# Nanobody design against an HD domain-containing protein

This site on an HD domain-containing protein from Pseudomonadota posed a mixed chemical problem. Its helices presented aromatic and aliphatic side chains alongside acidic ones, while an adjoining loop offered hydroxyls and backbone groups. A binder had to cover the nonpolar surface without leaving polar groups buried and unpaired.

Target sequence: MAGKRKGLTFDPELLYIAAMFHDYGLTASYGESHLRYEVDGANAARDFLRSHGISEADGQSVWLAIALHTTNGISPHLYPIAALLAEGANMDLVGAGYDDFTAAQRSAVETVYPRPPQFAEGFLQALYDSLKHRPETTQGTGLADVMAYKDPGFRRRDFSNLMRKSRWAVGQ

Starting nanobody (VHH) sequence: QVQLVESGGGLVQVGGSLRLSCVVSGSVYGPQKEGWYRQAPGKRREMVADILGNVIIKYAGSVKGRFTISRDNAKKTSYLQMNNVKPEDTGVYYCRLESMKLYWGQGTQVTVSS

The predicted pose of the binder on its target:
């Protein structure tokens, strides 16, 4: 019902939808995708919202919040949904700002994402398995760390090396 | 190890109701889209209903208005409430969990009799 109100700083139902879709691009449905998983999730959320008559502006707002939710340093400067989504995702994964959330808020996160024994290693393995078919899409993100951790053959893209080895630098 | 166990299948009269349950056990990481699929004899397995986050719900057109999917997060259980069943609803019903991996249950038979 909040999504039908005018004048709110942000729509809690749109934030909830964004949260439900933010990591959807990691699902098995995207085992053949070569897009960044954030884009896959953003596209899915926008398609869902469009099919339910939500405005293109609100759909784009959700799309962008999801697409950028793993981009440190940018999301906090956008708008409340984008900032809150990124903040919540970091708390969910690595406990960033753990003490800034209430016990009820932390419990709500655990209801959606239960913490099984040895959670960290299990989750890192699952991320690798989900993304190993599209490793190039992790470059420039924290997920490149996961790829490097699990795959001895993975090499991070090095911009300075690309500059030094470019065809424009031949003979210099 | 992740397992999905369906229950609640059986014989139901045309126009009657039946409730299927799917209990998820084991460690599941990441998003959890749960769903119900069915396969009638000689037909392909088809989507019946999907649910994500208890509010993102999709139904096949053939069951919309008659079937309801829901989830109890505390029990790690999804439900398919089947109302006003028809003979064409007969088949094996499978629960499906789509996360970073895809998981299927063994299936439960639903038979609609006149």
């Amino acid at each position: 019902m909040a999504g039908k109100r005018k004048g709110l700083t942000f729509d809690p139902e749109l934030l909830y939808i964004a949260a439900m879709f933010h990591d959807y691009g990691l699902t098995a449905s995207y085992g053949e995708s070569h897009l960044r998983y954030e884009v896959d999730g953003a596209n899915a959320a926008r398609d869902f919202l469009r099919s339910h008559g939500i405005s293109e502006a609100d759909g784009q707002s959700v799309w962008l919040a999801i697409a950028l939710h793993t981009t440190n340093g940018i999301s906090p400067h956008l708008y409340p949904i984008a900032a809150l989504l990124a903040e919540g995702a970091n708390m969910d994964l690595v406990g960033a700002g753990y003490d800034d959330f209430t016990a009820a808020q932390r419990s709500a996160v655990e209801t959606v994402y239960p913490r099984p024994p040895q959670f960290a290693e299990g989750f890192l393995q699952a991320l690798y398995d989900s993304l190993k078919h599209r490793p190039e899409t992790t470059q420039g993100t924290g997920l490149a760390d996961v790829m490097a951790y699990k795959d001895p053959g993975f090499r991070r893209r090095d911009f300075s090396n690309l500059m030094r080895k470019s065809r424009w630098a031949v003979g210099q | 190890q992740v397992q999905l166990v369906e229950s609640g299948g059986g014989l139901v009269q045309v126009g009657g109701s039946l409730r299927l349950s799917c209990v998820v056990s084991g460690s599941v990481y990441g998003p959890q889209k749960e769903g119900w699929y069915r396969q009638a004899p000689g037909k392909r397995r088809e989507m019946v209903a999907d649910i994500l986050g208890n509010v993102i719900i999709k139904y096949a057109g053939s069951v919309k208005g008659r079937f309801t999917i829901s989830r109890d997060n505390a029990k790690k259980t999804s439900y398919l409430q089947m109302n006003n069943v028809k003979p064409e609803d007969t088949g094996v019903y499978y629960c499906r969990l789509e996360s970073m991996k895809l998981y299927w249950g063994q299936g439960t038979q639903v038979t609609v009799s006149s």

All structures and effects on binding described here were computed, not measured. In the starting model, the binder's CDR1 reached target residues around Y24 and F123, CDR2 covered the helical surface from Y16 to Y24, and CDR3 met the T27 to S29 loop and the helix bearing A126. Each trial mutated the best design so far, called the reference, and was judged against it.

1. When L52->P was introduced into the reference, predicted binding was greatly weakened. Binder L52 in CDR2 had rested against target M20 and Y24, and the variant could not be placed reliably. Proline probably removed that nonpolar cover and may also have distorted the backbone.

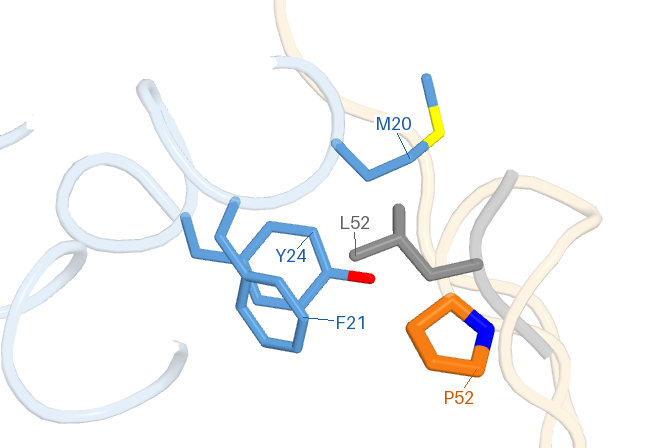
Binder mutation L52->P, with the old side chain in gray, the new one in orange, and target M20, F21 and Y24 in blue. Each close-up shows one of several predicted models, with close polar atoms joined by dashes; the text follows the consensus of the predictions, so the two can differ.

2. Y29->H/M100->E in the binder was expected to lower affinity sharply. Binder Y29 had covered target P116, F119, G122, F123 and A126, while binder M100 lay against L26, F123, A126, L127 and S130. No dependable complex emerged. More polar side chains, especially a carboxylate, plausibly suited this largely hydrophobic surface poorly, although neither mutation was tested alone.

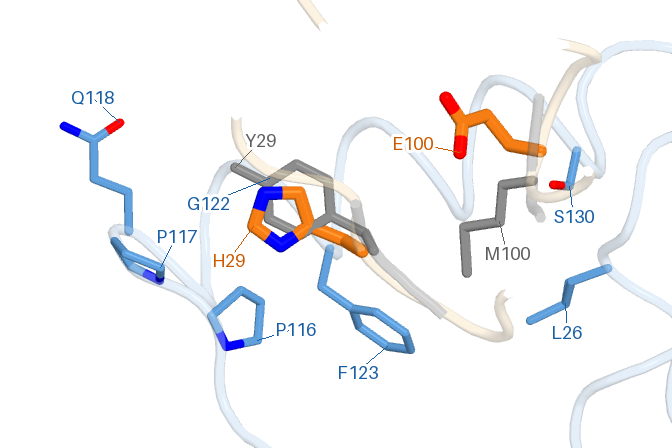
Binder mutations Y29->H/M100->E, with target residues including L26, P116, G122, F123 and S130.

3. In the computational screen, S99->L/K101->N was predicted to weaken binding severely. Binder S99 had shared a backbone-to-backbone hydrogen bond with target A28, whereas binder K101 only grazed A28 and D129. The variant's placement was uncertain. Leucine may have crowded the backbone pairing, but its effect could not be separated from that of asparagine.

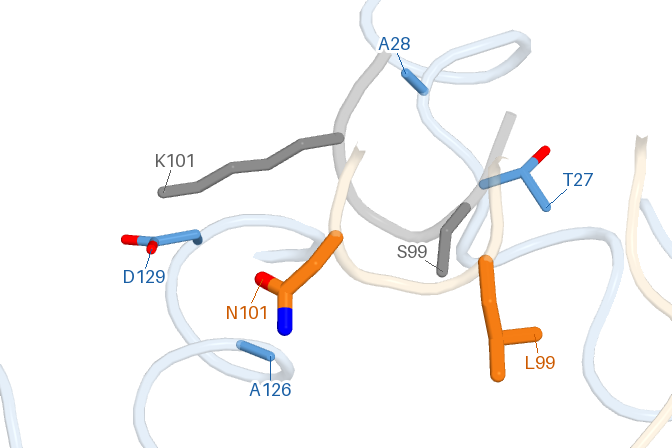
Binder mutations S99->L/K101->N, with target T27, A28, A126 and D129.

4. When E98->S was made in the reference, modelled binding became much weaker. Binder E98 had hydrogen-bonded to target T27 and S29, including the S29 backbone, and no clear binding mode remained without it. Serine, short and neutral, probably could not replace the carboxylate at this loop.

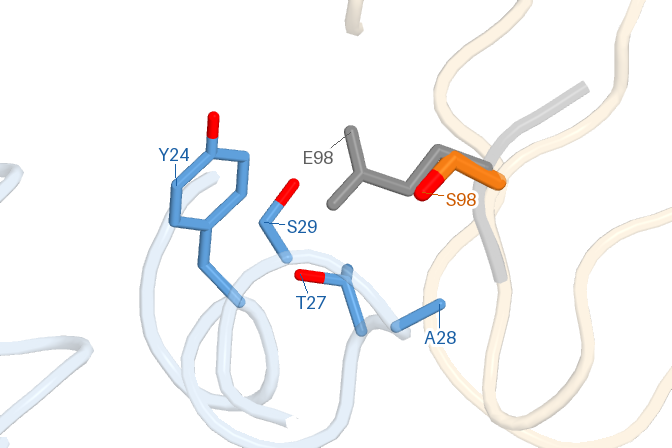
Binder mutation E98->S, with target Y24, T27, A28 and S29.

5. E34->M was expected to raise affinity, and the variant became the reference. Neither side chain made persistent contact with the target. Elsewhere, binder L52 gained packing against target F21, and binder N54 gained a backbone hydrogen bond to target Y16. The effect was presumably indirect, since contacts at position 34 did not explain it.

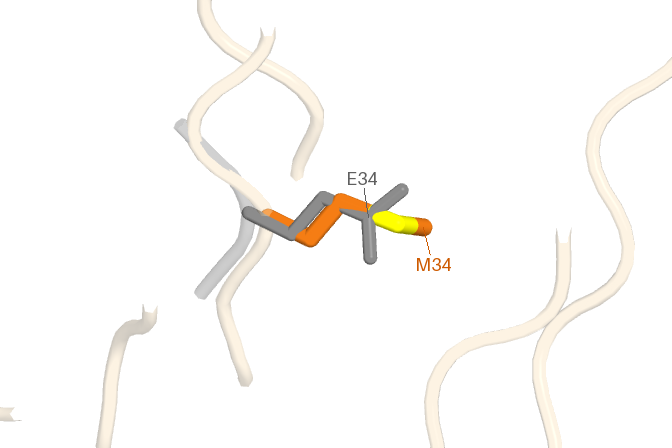
Binder mutation E34->M, with no target residue near enough to be drawn.

6. K33->L/E98->D was predicted to strengthen binding and was carried forward. Binder L33 still lay against target Y24, though without the lysine's hydrogen bond. Binder D98 gave up the hydrogen bond to target T27, kept bonding to S29 and added the A28 backbone. Binder P31 also reached target L26, V55 took over target I17 and M20 from I56, and binder S27 left target P116. Nonpolar cover for Y24 or a closer-fitting acid could have helped, but neither mutation was isolated.

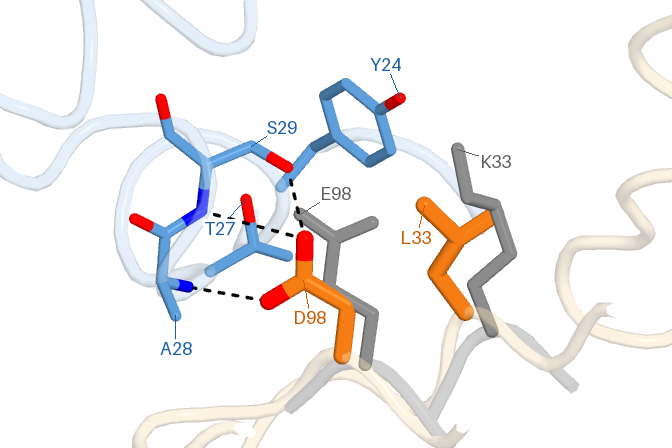
Binder mutations K33->L/E98->D, with target Y24, T27, A28 and S29.

7. When N54->P was introduced, predicted binding was weakened, and the reference stood. The backbone hydrogen bond to target Y16 gave way to simple packing. Binder V55 lost target I17, M20 and F48, while binder I56 gained M20, F21 and F48. Proline appeared to rearrange CDR2 without compensating for the lost bond.

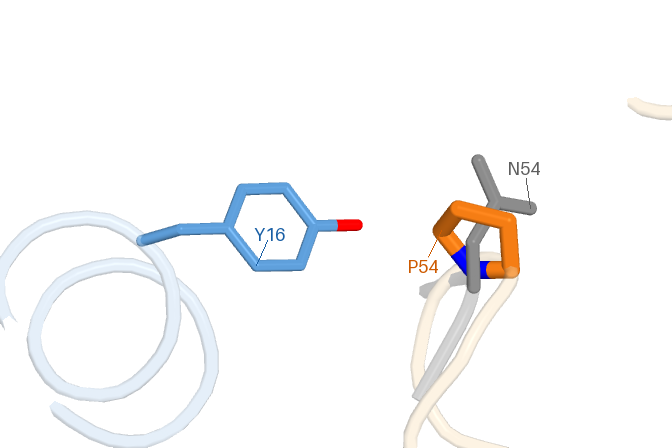
Binder mutation N54->P, with target Y16.

8. V55->G was expected to lower affinity steeply. Binder V55 had nestled against target Y16, I17, M20 and F48, and the glycine variant yielded no trustworthy placement. Removing the side chain probably uncovered this hydrophobic patch and loosened the loop, which here still carried N54.

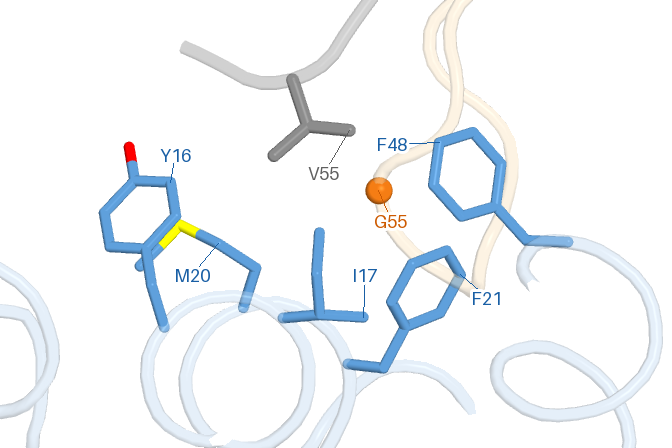
Binder mutation V55->G laid onto the earlier design's pose, with target Y16, I17, M20, F21 and F48.

9. In the screen, N54->P/V55->G was predicted to strengthen binding and became the reference, although each mutation had been unfavorable alone. Binder P54 now kept the backbone hydrogen bond to target Y16. G55 only brushed target F48, but binder I56 gained Y16 and I17. Binder S27 regained target P116, while binder I57 lost F21 and F48 and binder D98 lost its packing against A28. Glycine's backbone freedom may have accommodated the rigid proline, giving a turn that presented I56 to the surface valine had vacated.

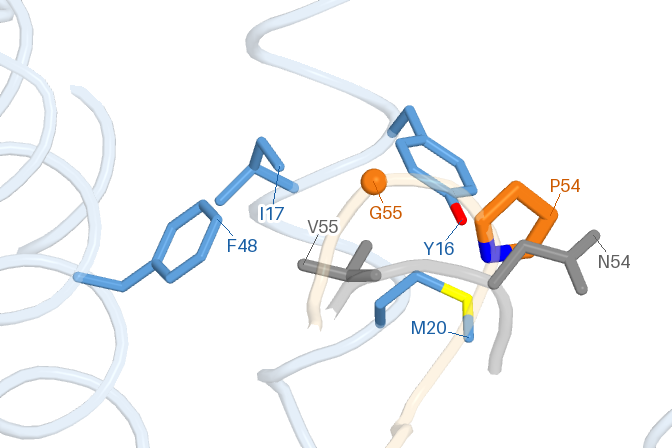
Binder mutations N54->P/V55->G, with target Y16, I17, M20 and F48.

10. When Y29->Q/G30->I was introduced, computed binding fell far below that of the reference. Binder Q29 merely skimmed target G122, F123 and A126, where tyrosine had packed. Position 30 traded faint contacts with target D23, Y113 and F123 for a faint one with D92. Binder P31 also lost target L26, and binder M100 lost S130. Loss of the aromatic ring, added bulk at the glycine, or both could have unsettled CDR1.

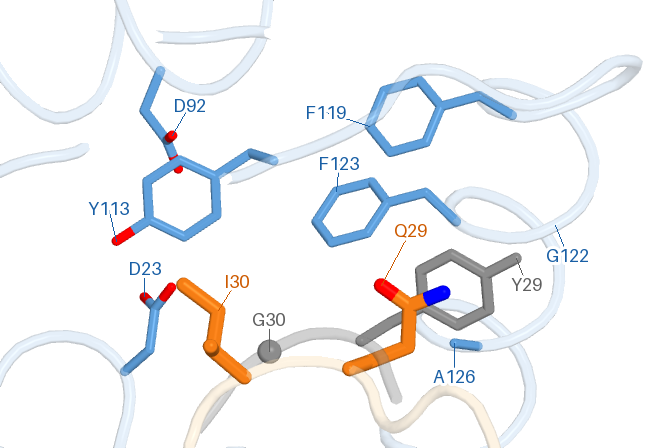
Binder mutations Y29->Q/G30->I, with target residues including D23, D92, G122, F123 and A126.

11. G53->L was expected to reduce affinity greatly. Binder G53 had made only glancing contact with target Y16 and M20, and the variant had no well-defined bound position. Glycine's value here probably lay in its small size or the backbone angles it allowed.

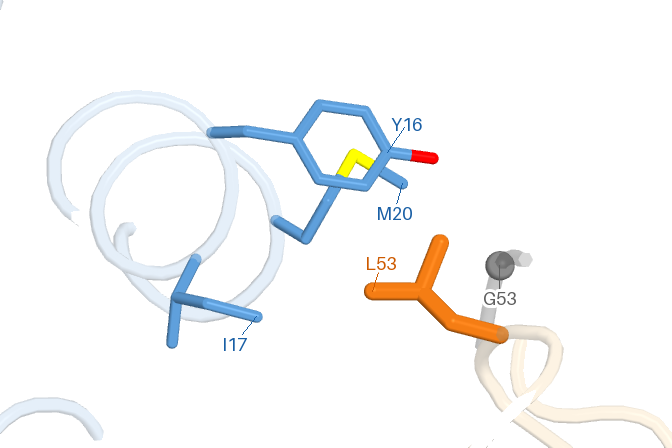
Binder mutation G53->L, with target Y16, I17 and M20.

12. P54->L was predicted to weaken binding severely. Binder P54 had supplied the backbone hydrogen bond to target Y16, and the leucine variant could not be positioned with confidence. Beside G53 and G55, the proline ring may have been needed to hold an otherwise flexible turn.

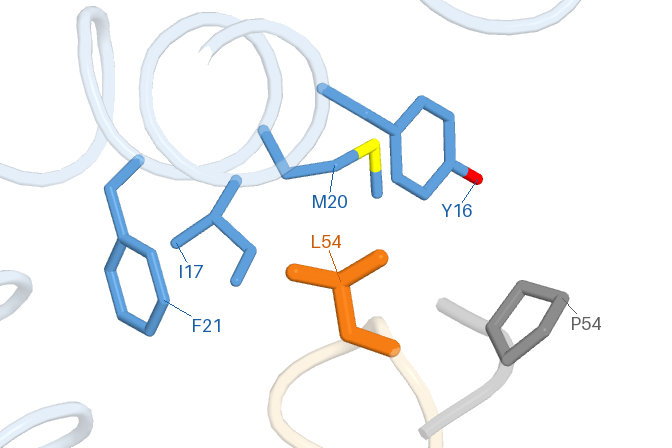
Binder mutation P54->L, with target Y16, I17, M20 and F21.

13. When L33->Y was placed in the reference, predicted binding was weakened, so leucine stayed. Binder Y33 packed against target Y24 as leucine had, but binder L52 lost its own contact with that residue. The larger ring may have displaced a useful neighbor.

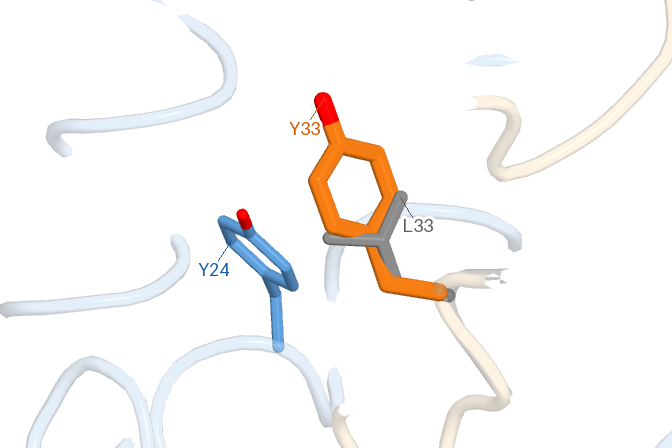
Binder mutation L33->Y, with target Y24.

14. K101->Y was expected to raise affinity and was kept. The binder's lysine had scarcely reached target A28 and D129, whereas tyrosine lay against A126 and D129 and hydrogen-bonded to D129. A ring bearing a hydroxyl apparently suited this helix better than a loosely placed positive charge, even though binder S27 and Y29 both lost target P116.

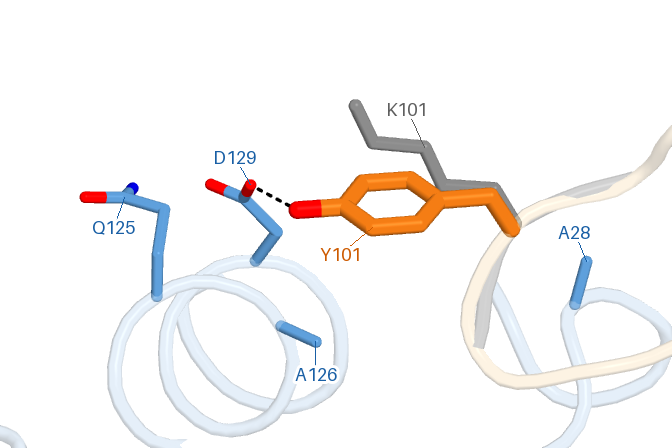
Binder mutation K101->Y, with target A28, Q125, A126 and D129.

15. In the screen, G53->V was predicted to weaken binding greatly, leaving the reference unchanged. Binder V53 packed against target Y16 and M20, and binder Y29 regained P116. However, binder P54 lost its hydrogen bond to target Y16, I56 lost its packing there, and L52 lost target F21. As with leucine, a side chain at this position seemed to disrupt the fit of CDR2.

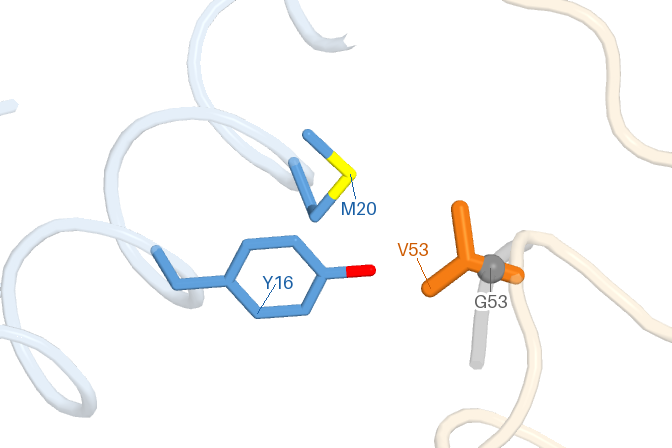
Binder mutation G53->V, with target Y16 and M20.

The best design carried K33->L/E34->M/N54->P/V55->G/E98->D/K101->Y. It was predicted to bind far better than the starting nanobody, and its interface was modelled with confidence.

Final sequence: QVQLVESGGGLVQVGGSLRLSCVVSGSVYGPQLMGWYRQAPGKRREMVADILGPGIIKYAGSVKGRFTISRDNAKKTSYLQMNNVKPEDTGVYYCRLDSMYLYWGQGTQVTVSS

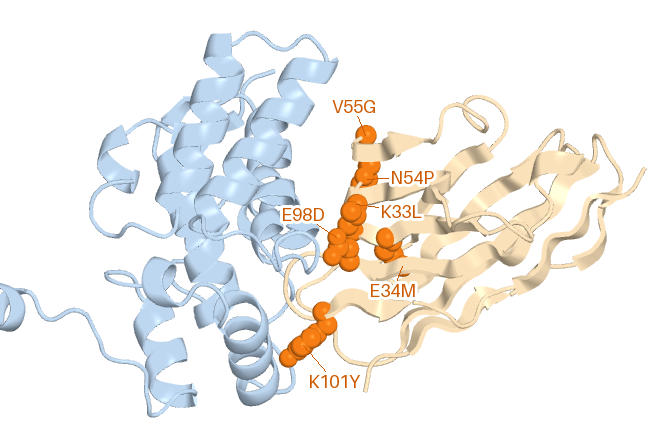
The whole final complex, with the target in pale blue, the binder in pale orange, and side chains that differ from the start as orange spheres.

Overall, the predictions favored hydrophobic cover for the target's helices. Binder L52 and I56 shared the patch formed by target Y16, I17, M20, F21 and F48, while binder P31 and L33 met target Y24. An aromatic residue at binder position 29 and methionine at 100 covered the surface around target F123. CDR2 did best with G53, P54 and G55 together, and methionine was preferred to glutamate at 34 despite making no lasting contact.

For the target's polar groups, the predictions favored an acid at binder position 98 facing the T27 to S29 loop, backbone pairing between binder S99 and target A28, and tyrosine at 101 against target D129. They argued against proline at binder position 52, bulk at 53, leucine at 54, tyrosine at 33, serine at 98, and either N54->P or V55->G without the other. Polar replacements at 29 and 100 and larger residues at 30 and 99 also looked unfavorable, though only on the evidence of paired mutations.